Mutating an antibody Fv against a MoaD/ThiS family protein

The target was a MoaD/ThiS family protein from Alphaproteobacteria: MARVIFYGRLADRAGRERRAPVAGQGETLRHFLTRMAGDDAELAAMLSGQGINFAVNDSIAPPETVIGDADEIAVMPPFSGG

The starting Fv, numbered sequentially along each chain, was: VH: QVQLQESGPGLVKPSETLSLTCTVSGGSNFKGIPAWGWIRQPPGKGLEWIGSILSSGNANYNPSLKSRVTISVDTSKNQFSLKMNSMTAADTAVYYCAREQIYLDRERYGAYPDTAIYWGQGTLVTVSS VL: QSALTQPPSVSGAPGQRVAISCTGSSANIGAGYYVHWYQQLPRTAPKLLIYGNNKRASGVPDRFSGSQSGTSASLVITGLQPEDEADYFCQSADDSLNALVFGTGTKVTVL

Predicted structure:
Amino acid sequence: MARVIFYGRLADRAGRERRAPVAGQGETLRHFLTRMAGDDAELAAMLSGQGINFAVNDSIAPPETVIGDADEIAVMPPFSGG
Amino acid sequence: QVQLQESGPGLVKPSETLSLTCTVSGGSNFKGIPAWGWIRQPPGKGLEWIGSILSSGNANYNPSLKSRVTISVDTSKNQFSLKMNSMTAADTAVYYCAREQIYLDRERYGAYPDTAIYWGQGTLVTVSS
Amino acid sequence: QSALTQPPSVSGAPGQRVAISCTGSSANIGAGYYVHWYQQLPRTAPKLLIYGNNKRASGVPDRFSGSQSGTSASLVITGLQPEDEADYFCQSADDSLNALVFGTGTKVTVL
């Protein structure tokens, strides 16, 4: 299962870590995060928030990045200071 | 060791747009993620963060300046830039470009990204008629 | 408006210990954001001195140390040297301002 790690103040609302299976081959980060959030409107709003950035395996990742079950996804607050 | 060099005009007329470019050369294999920032310091005053941009093109700005600031990056040229509209005398400052090193530590409970700043040389920009 | 407050100046004789406070709030240091410190020699760019609250940057002597507690941080210089005469700034991030924030700056004078 892919790991989603929330940093900073984001962890206070989402918890530090979530795990979810990647849906088959070719799933993008955008689709995965939407599906992981599911019916959780607060999480969905947080993940789509202004200035939220993502990294996959310590590299900045645009939402179109294809991910897999071995990946670690960092969700970062606005990168000002973190 | 990364090197950062600002270039652009040292004199800007009131109401005009400041345009600065930072050229990045050299480098190190710092752990974590670089962000590319602009910071200014009025003569004899403190430091003010203007904004930063990631290689993805995603930028964050100081909300007090956001309405008149644009930061862009050109990774093919190892450059990033600042445009600041509607300059006034209050905008006279030394402008620094910077590497903001973002470090993610998964083993530290309650971890926040560690963002340390590596500074360019600075360029004085004077706003005068 | 400054989210991080520092004393305007501190002084000490060579060999003495000086401490520089960086006072923040629950929106910055108290939220868990790290504190970094920069030394700015006259007419030069700031230089990274301490990062991650307490880690020395490469080439920084061990007479410089940093700490964080609650909503505040401190930079300590032991064995003060004449070349330590400079301005010192703390830096963190602030959730309410949605920005990187710098301290007001402290001039260290070596007597």
């Amino acid at each position: 299962m892919a790991r989603v790690i929330f940093y900073g103040r984001l962890a206070d609302r989402a918890g530090r870590e979530r795990r979810a299976p990647v849906a088959g081959q070719g799933e993008t980060l955008r689709h995965f995060l939407t599906r992981m959030a599911g019916d959780d409107a607060e999480l969905a709003a947080m993940l789509s928030g202004q200035g939220i950035n993502f990294a996959v395996n310590d590299s900045i990742a645009p939402p179109e990045t294809v991910i897999g079950d071995a990946d670690e996804i960092a969700v970062m607050p606005p990168f000002s200071g973190g | 060791q990364v090197q950062l060099q600002e270039s652009g005009p040292g004199l800007v007329k009131p109401s005009e747009t400041l345009s600065l470019t930072c050229t990045v050369s050299g480098g190190s294999n710092f752990k974590g993620i670089p962000a590319w920032g602009w910071i200014r310091q009025p003569p004899g005053k403190g430091l003010e963060w203007i904004g930063s941009i990631l290689s993805s093109g995603n930028a964050n700005y100081n909300p007090s300046l956001k309405s008149r600031v644009t930061i862009s990056v050109d990774t093919s040229k190892n450059q990033f830039s600042l445009k600041m509209n509607s300059m006034t005398a209050a905008d006279t400052a030394v402008y620094y470009c910077a590497r903001e090193q973002i470090y993610l530590d998964r083993e530290r409970y309650g971890a926040y990204p560690d963002t340390a700043i590596y500074w360019g040389q600075g360029t004085l920009v004077t706003v005068s008629s | 408006q400054s989210a991080l407050t520092q004393p305007p100046s501190v002084s000490g004789a060579p060999g003495q210990r000086v401490a520089i406070s960086c006072t923040g709030s629950s929106a910055n240091i108290g939220a868990g954001y790290y504190v970094h410190w920069y030394q700015q020699l006259p007419r030069t760019a700031p230089k990274l001195l301490i990062y991650g609250n307490n880690k020395r940057a490469s080439g920084v002597p061990d007479r410089f140390s940093g700490s964080q507690s609650g909503t505040s941080a401190s930079l300590v210089i032991t064995g003060l040297q004449p070349e330590d005469e400079a301005d010192y700034f703390c830096q963190s991030a602030d959730d309410s301002l949605n920005a990187l924030v710098f301290g007001t700056g402290t001039k260290v004078t070596v007597l």

All structures and binding effects described here were predicted, and none were measured.

Versus the starting baseline, VH S56D/N60Y/R106I was predicted to bind far worse. VH Arg106 had formed salt bridges with target Asp58 and Glu72, which isoleucine cannot do. VH Asn60 had packed on target Phe79, and VH Ser56 had grazed target Ile60. The variant could not be placed reliably, so the lost charge is only a plausible cause.

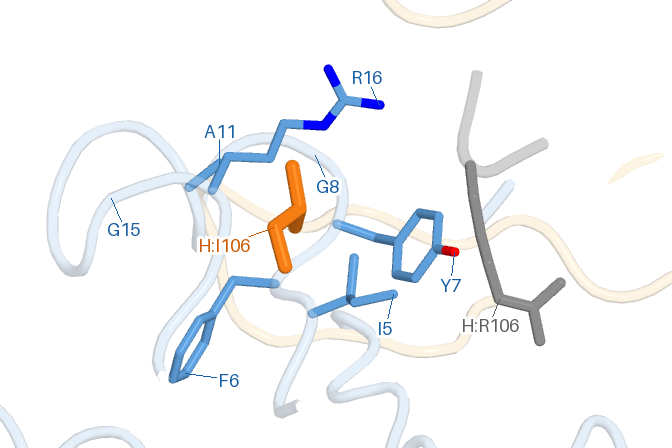
VH R106I overlaid on the earlier pose near target Ile5, Tyr7 and Arg16, with the old side chain gray, the new one orange and target residues blue. Each close-up shows one of several predicted models, with close polar atoms joined by dashes; a bond that most other predictions lack is treated as absent in the text.

After VH L104V with VL Y33V/L100Y, the predicted affinity was lower. VH Leu104 had rested on target Tyr7 and Met76, while VL Tyr33 and Leu100 had met target Gly81 and Ser80, respectively. The shorter valines may have left gaps, but the modelled pose was too uncertain to tell.

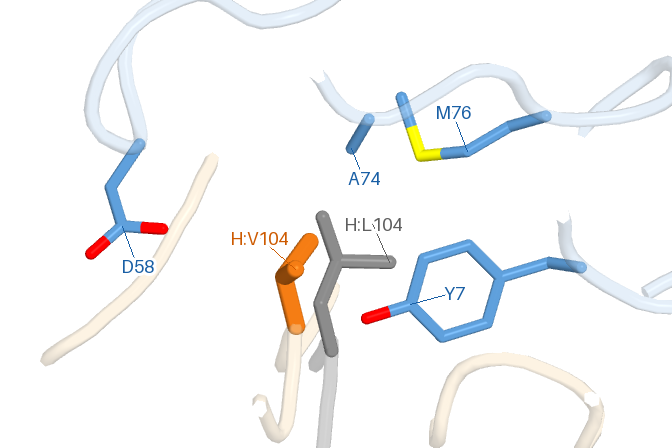
VH L104V with target Tyr7, Asp58, Ala74 and Met76.

Carrying VH L104T with VL S26R, the modelled complex appeared far less stable than the baseline. Again, no dependable pose emerged. VL Ser26 had made no lasting target contact, which casts suspicion on the smaller, polar threonine in CDR-H3. Both replacements of VH Leu104 suggest that target Tyr7 and Met76 favor a longer hydrophobic partner, though neither was tested alone.

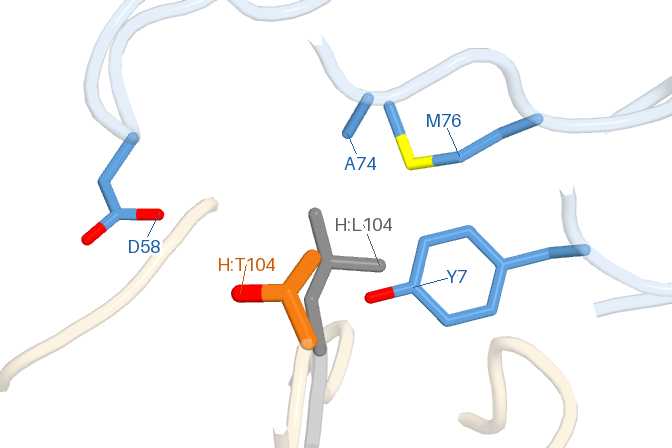
VH L104T with target Tyr7, Asp58, Ala74 and Met76.

In the presence of VH R108S/A111S/D114I, predicted binding appeared essentially unaffected, and the baseline was kept. VH position 108 gave up a faint contact with target Arg16, and position 111 lost its backbone hydrogen bond to target Gly8. VH Tyr109 picked up such a bond, and the new VH Ile114 packed on target Phe79. These gains may have offset the losses, which included some neighboring packing.

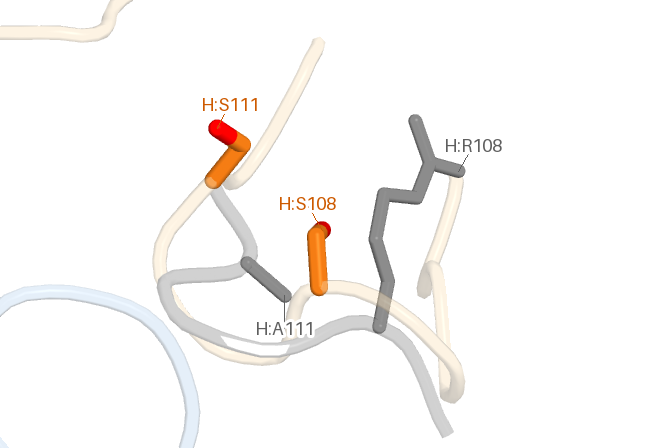
VH A111S and R108S, with the old binder overlaid on the new pose and no target residue near enough to draw.

Swapped into the baseline, VH P113S did not appreciably alter predicted binding and was set aside. The proline had packed on target Tyr7, whereas serine made no persistent contact. VH Tyr109 again gained a backbone bond to target Gly8, perhaps in compensation.

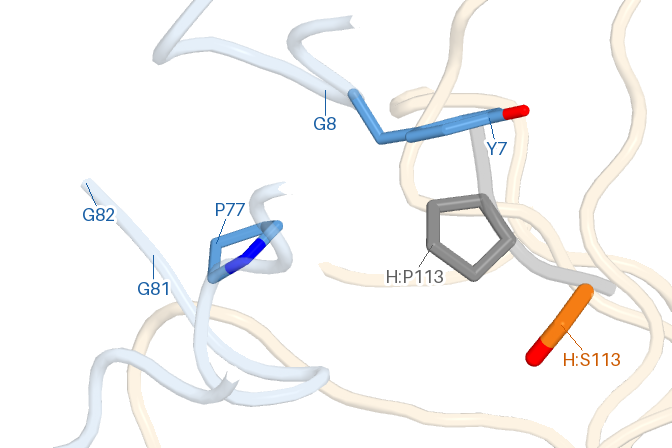
VH P113S with target Tyr7, Gly8 and Pro77.

The variant combining VH P113T with VL A31Q was judged a roughly equivalent binder in the model and was not adopted. Threonine also lost the contact with target Tyr7, and VL position 31 stayed out of steady contact before and after. The proline's packing therefore seemed dispensable in this background.

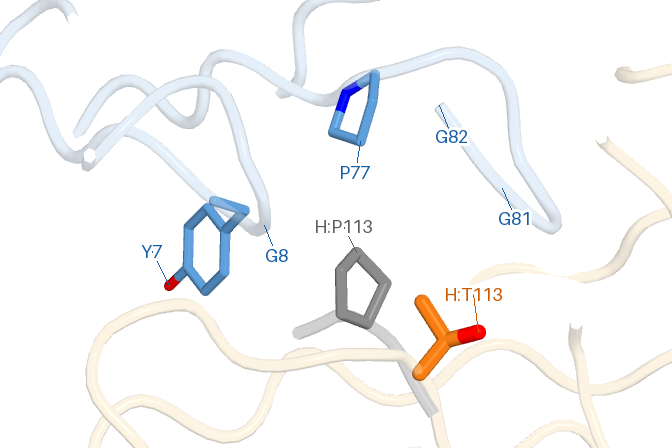
VH P113T with target Tyr7, Gly8 and Pro77.

Versus the baseline, VH I33L/N60D with VL N98G was predicted to bind better, and it became the new baseline. In CDR-H1, VH Leu33 kept the contacts with target Asp58 and Ile60 while trading Met76 for Ser59. VH Asp60 exchanged packing on target Phe79 for a hydrogen bond to Ser80. VL Asn98 had only brushed that serine, but the backbones of VL Gly98 and Ala99 now bonded to it. Better anchoring of the target's tail may explain the gain, although no single mutation can be credited.

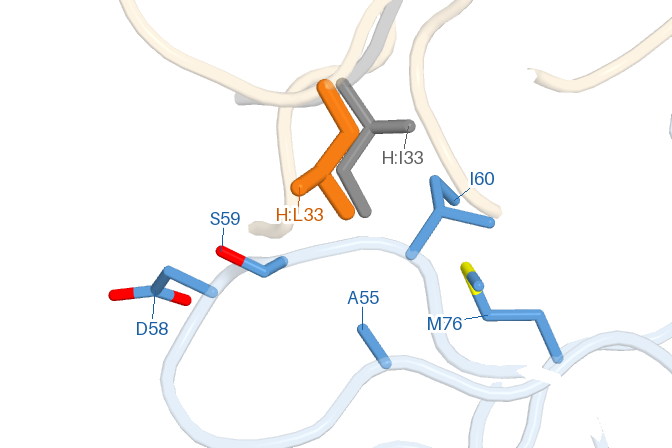
VH I33L with target Asp58, Ser59, Ile60 and Met76.

After VH G110S, the computed affinity was lower. The glycine had formed a backbone hydrogen bond with target Gly8, whereas serine only skimmed target Tyr7 and Gly8. VH Tyr112, VH Pro113 and VL Tyr33 also lost packing. A wider disturbance around CDR-H3 may have outweighed the contacts that VH Asp60 gained with target Phe79.

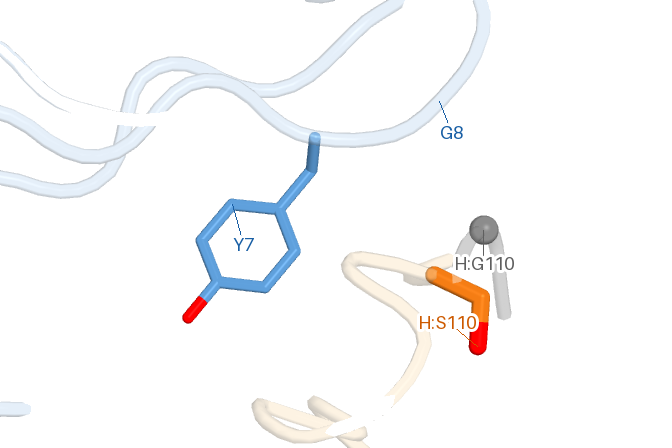
VH G110S near target Tyr7 and Gly8, with the old binder overlaid on the new pose.

Carrying VH L54F/G110P with VL D95N, the predicted complex appeared less stable than the baseline. VH Phe54 touched the same target residues as leucine had: Asn53, Ile60 and Phe79. VH Pro110, which has no backbone NH, lost the bond to target Gly8. The neutral VL Asn95 gave up a salt bridge with target Arg9 and a hydrogen bond to the Gly82 backbone. Any of these mutations could have contributed.

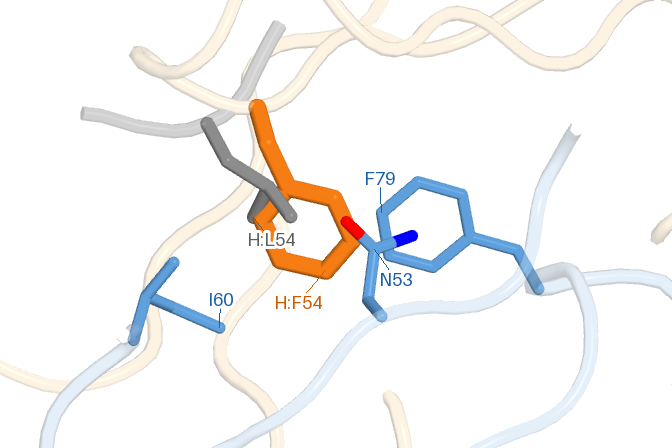
VH L54F with target Asn53, Ile60 and Phe79.

In the presence of VH G110E/P113L, predicted binding appeared enhanced, and both mutations were carried forward. VH Leu113 packed on target Phe79, a suitably hydrophobic partner, where proline had met Tyr7, Met76 and Pro77. VH Asn58 and Asp60 also gained contacts. VH Glu110 lost the bond to target Gly8, just as serine and proline had, so that loss alone did not decide the outcome. The new packing may have more than repaid it.

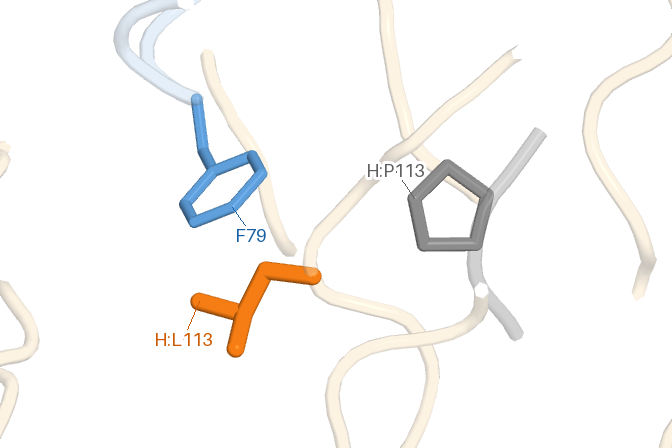
VH P113L near target Phe79, with the old binder overlaid on the new pose.

Swapped into the baseline, VH D105M/Y109F severely impaired predicted binding. VH position 105 only grazed target Tyr7 with either side chain. VH Phe109 retained the packing on target Ile5 and Arg16 and the backbone bond to Gly8, but it lacked the hydroxyl and lost the hydrogen bond to target Glu17. That bond may be important, though removing the charge of VH Asp105 could also have unsettled the loop.

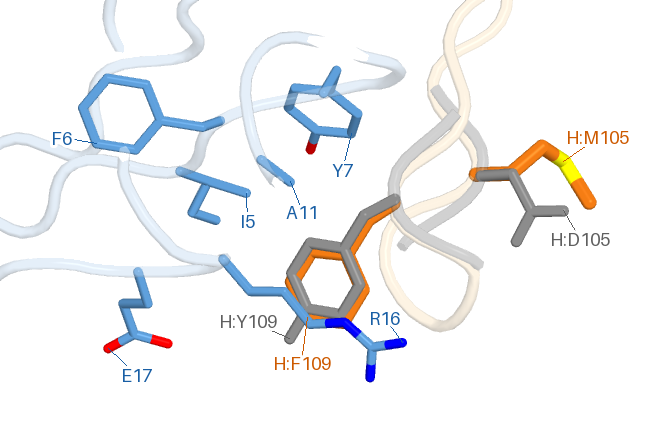
VH Y109F and D105M with target Ile5, Tyr7, Arg16 and Glu17.

The VH N58L variant was judged an impaired binder in the model. In CDR-H2, the asparagine had hydrogen-bonded to target Asn53 and the Ile52 backbone while packing on Gly51 and Asn53. Leucine kept only the packing on target Asn53. As the two side chains are similar in size, the polar amide was probably what this site needed.

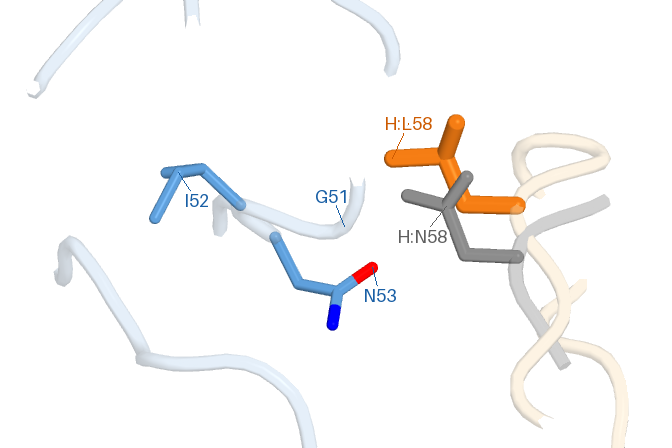
VH N58L with target Gly51, Ile52 and Asn53.

Versus the baseline, VH S56T was predicted to bind better and was retained. Serine had hydrogen-bonded to target Asn53, whereas threonine packed on target Pro62, and VH Leu33 gained contact with target Ala55. The added methyl group likely suited the nonpolar proline ring well enough to outweigh the lost bond.

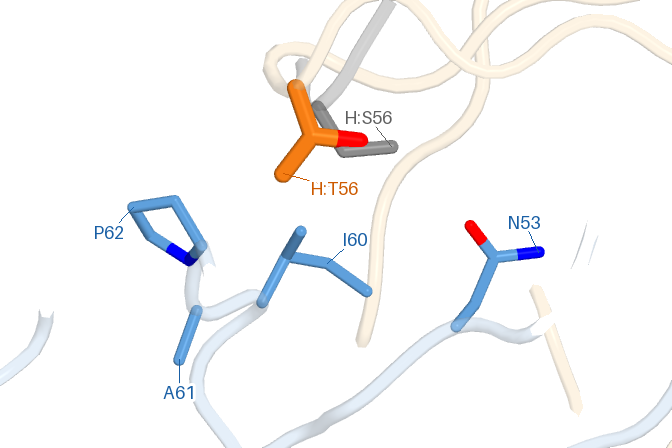
VH S56T with target Asn53, Ile60, Ala61 and Pro62.

After VH F30S/S55Y, the predicted affinity was higher, and this variant became the baseline. VH Phe30 had made no stable target contact, but serine packed on target Ser59 and Ile60 and formed a backbone hydrogen bond with the latter. VH Gly32 gained a backbone bond to target Asp58. VH Tyr55 packed on target Ile60, which the former serine had scarcely reached. The smaller residue may have let CDR-H1 approach while the aromatic ring covered the isoleucine, but their effects were not separated.

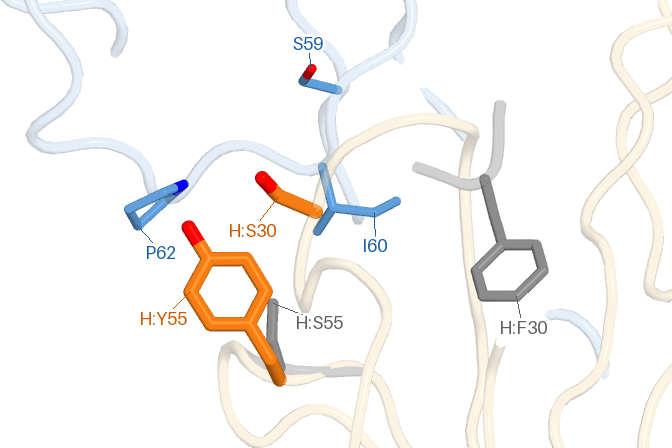
VH F30S and S55Y near target Ser59, Ile60 and Pro62, with the old binder overlaid on the new pose.

Carrying VH L113P, the modelled complex appeared far less stable than the baseline. The restored proline still packed on target Phe79, while VH Thr56 lost target Pro62 and VH Tyr109 gained target Tyr7. These shifts hardly explain so large a drop. The reversion nevertheless showed that the model strongly preferred leucine in this background, perhaps because proline constrained the altered loop.

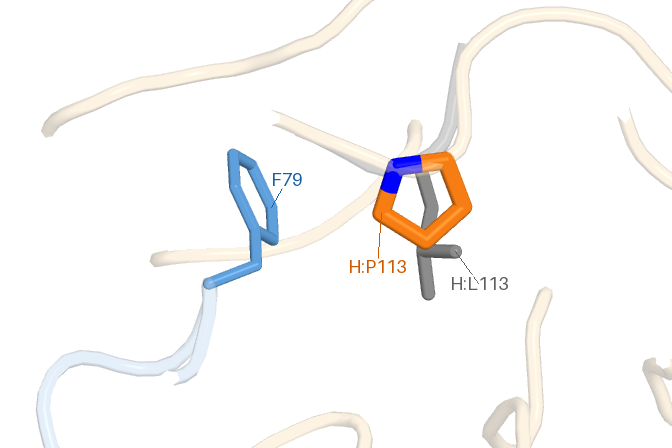
VH L113P with target Phe79.

The best design combined VH F30S/I33L/S55Y/S56T/N60D/G110E/P113L with VL N98G. It had a confidently modelled interface and was predicted to bind far better than the starting Fv.

Its sequence was: VH: QVQLQESGPGLVKPSETLSLTCTVSGGSNSKGLPAWGWIRQPPGKGLEWIGSILYTGNADYNPSLKSRVTISVDTSKNQFSLKMNSMTAADTAVYYCAREQIYLDRERYEAYLDTAIYWGQGTLVTVSS VL: QSALTQPPSVSGAPGQRVAISCTGSSANIGAGYYVHWYQQLPRTAPKLLIYGNNKRASGVPDRFSGSQSGTSASLVITGLQPEDEADYFCQSADDSLGALVFGTGTKVTVL

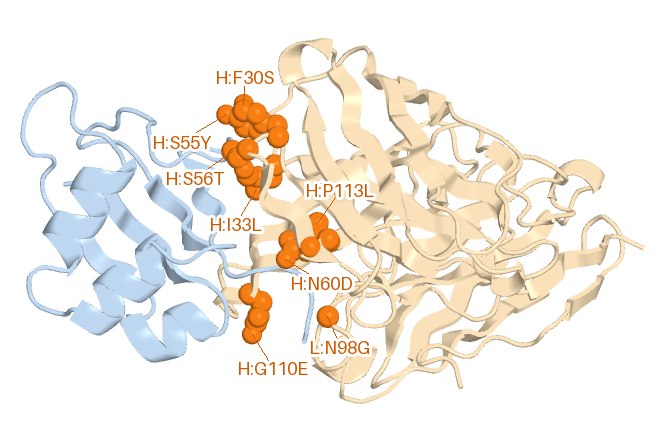
The whole final complex, with the target pale blue, the binder pale orange and side chains that differ from the start as orange spheres.

For this target, the predictions favor an interface carried by VH. Single mutations support an amide at VH position 58 for target Ile52 and Asn53, threonine at VH 56 against target Pro62, and leucine at VH 113 against target Phe79. Combined mutations suggest VH Ser30, Leu33 and Tyr55 around target Ile60, and VH Asp60 with VL Gly98 near the target's tail. They also argue for keeping hydrophobic VH Leu104 on target Tyr7 and Met76, positively charged VH Arg106 between target Asp58 and Glu72, and the hydroxyl of VH Tyr109 for target Glu17.

The predictions disfavor leucine at VH 58, serine in place of VH Gly110, and a return to proline at VH 113 in the mature design. With less certainty, they also warn against shortening VH Leu104 or removing the charge of VH Arg106 or VL Asp95.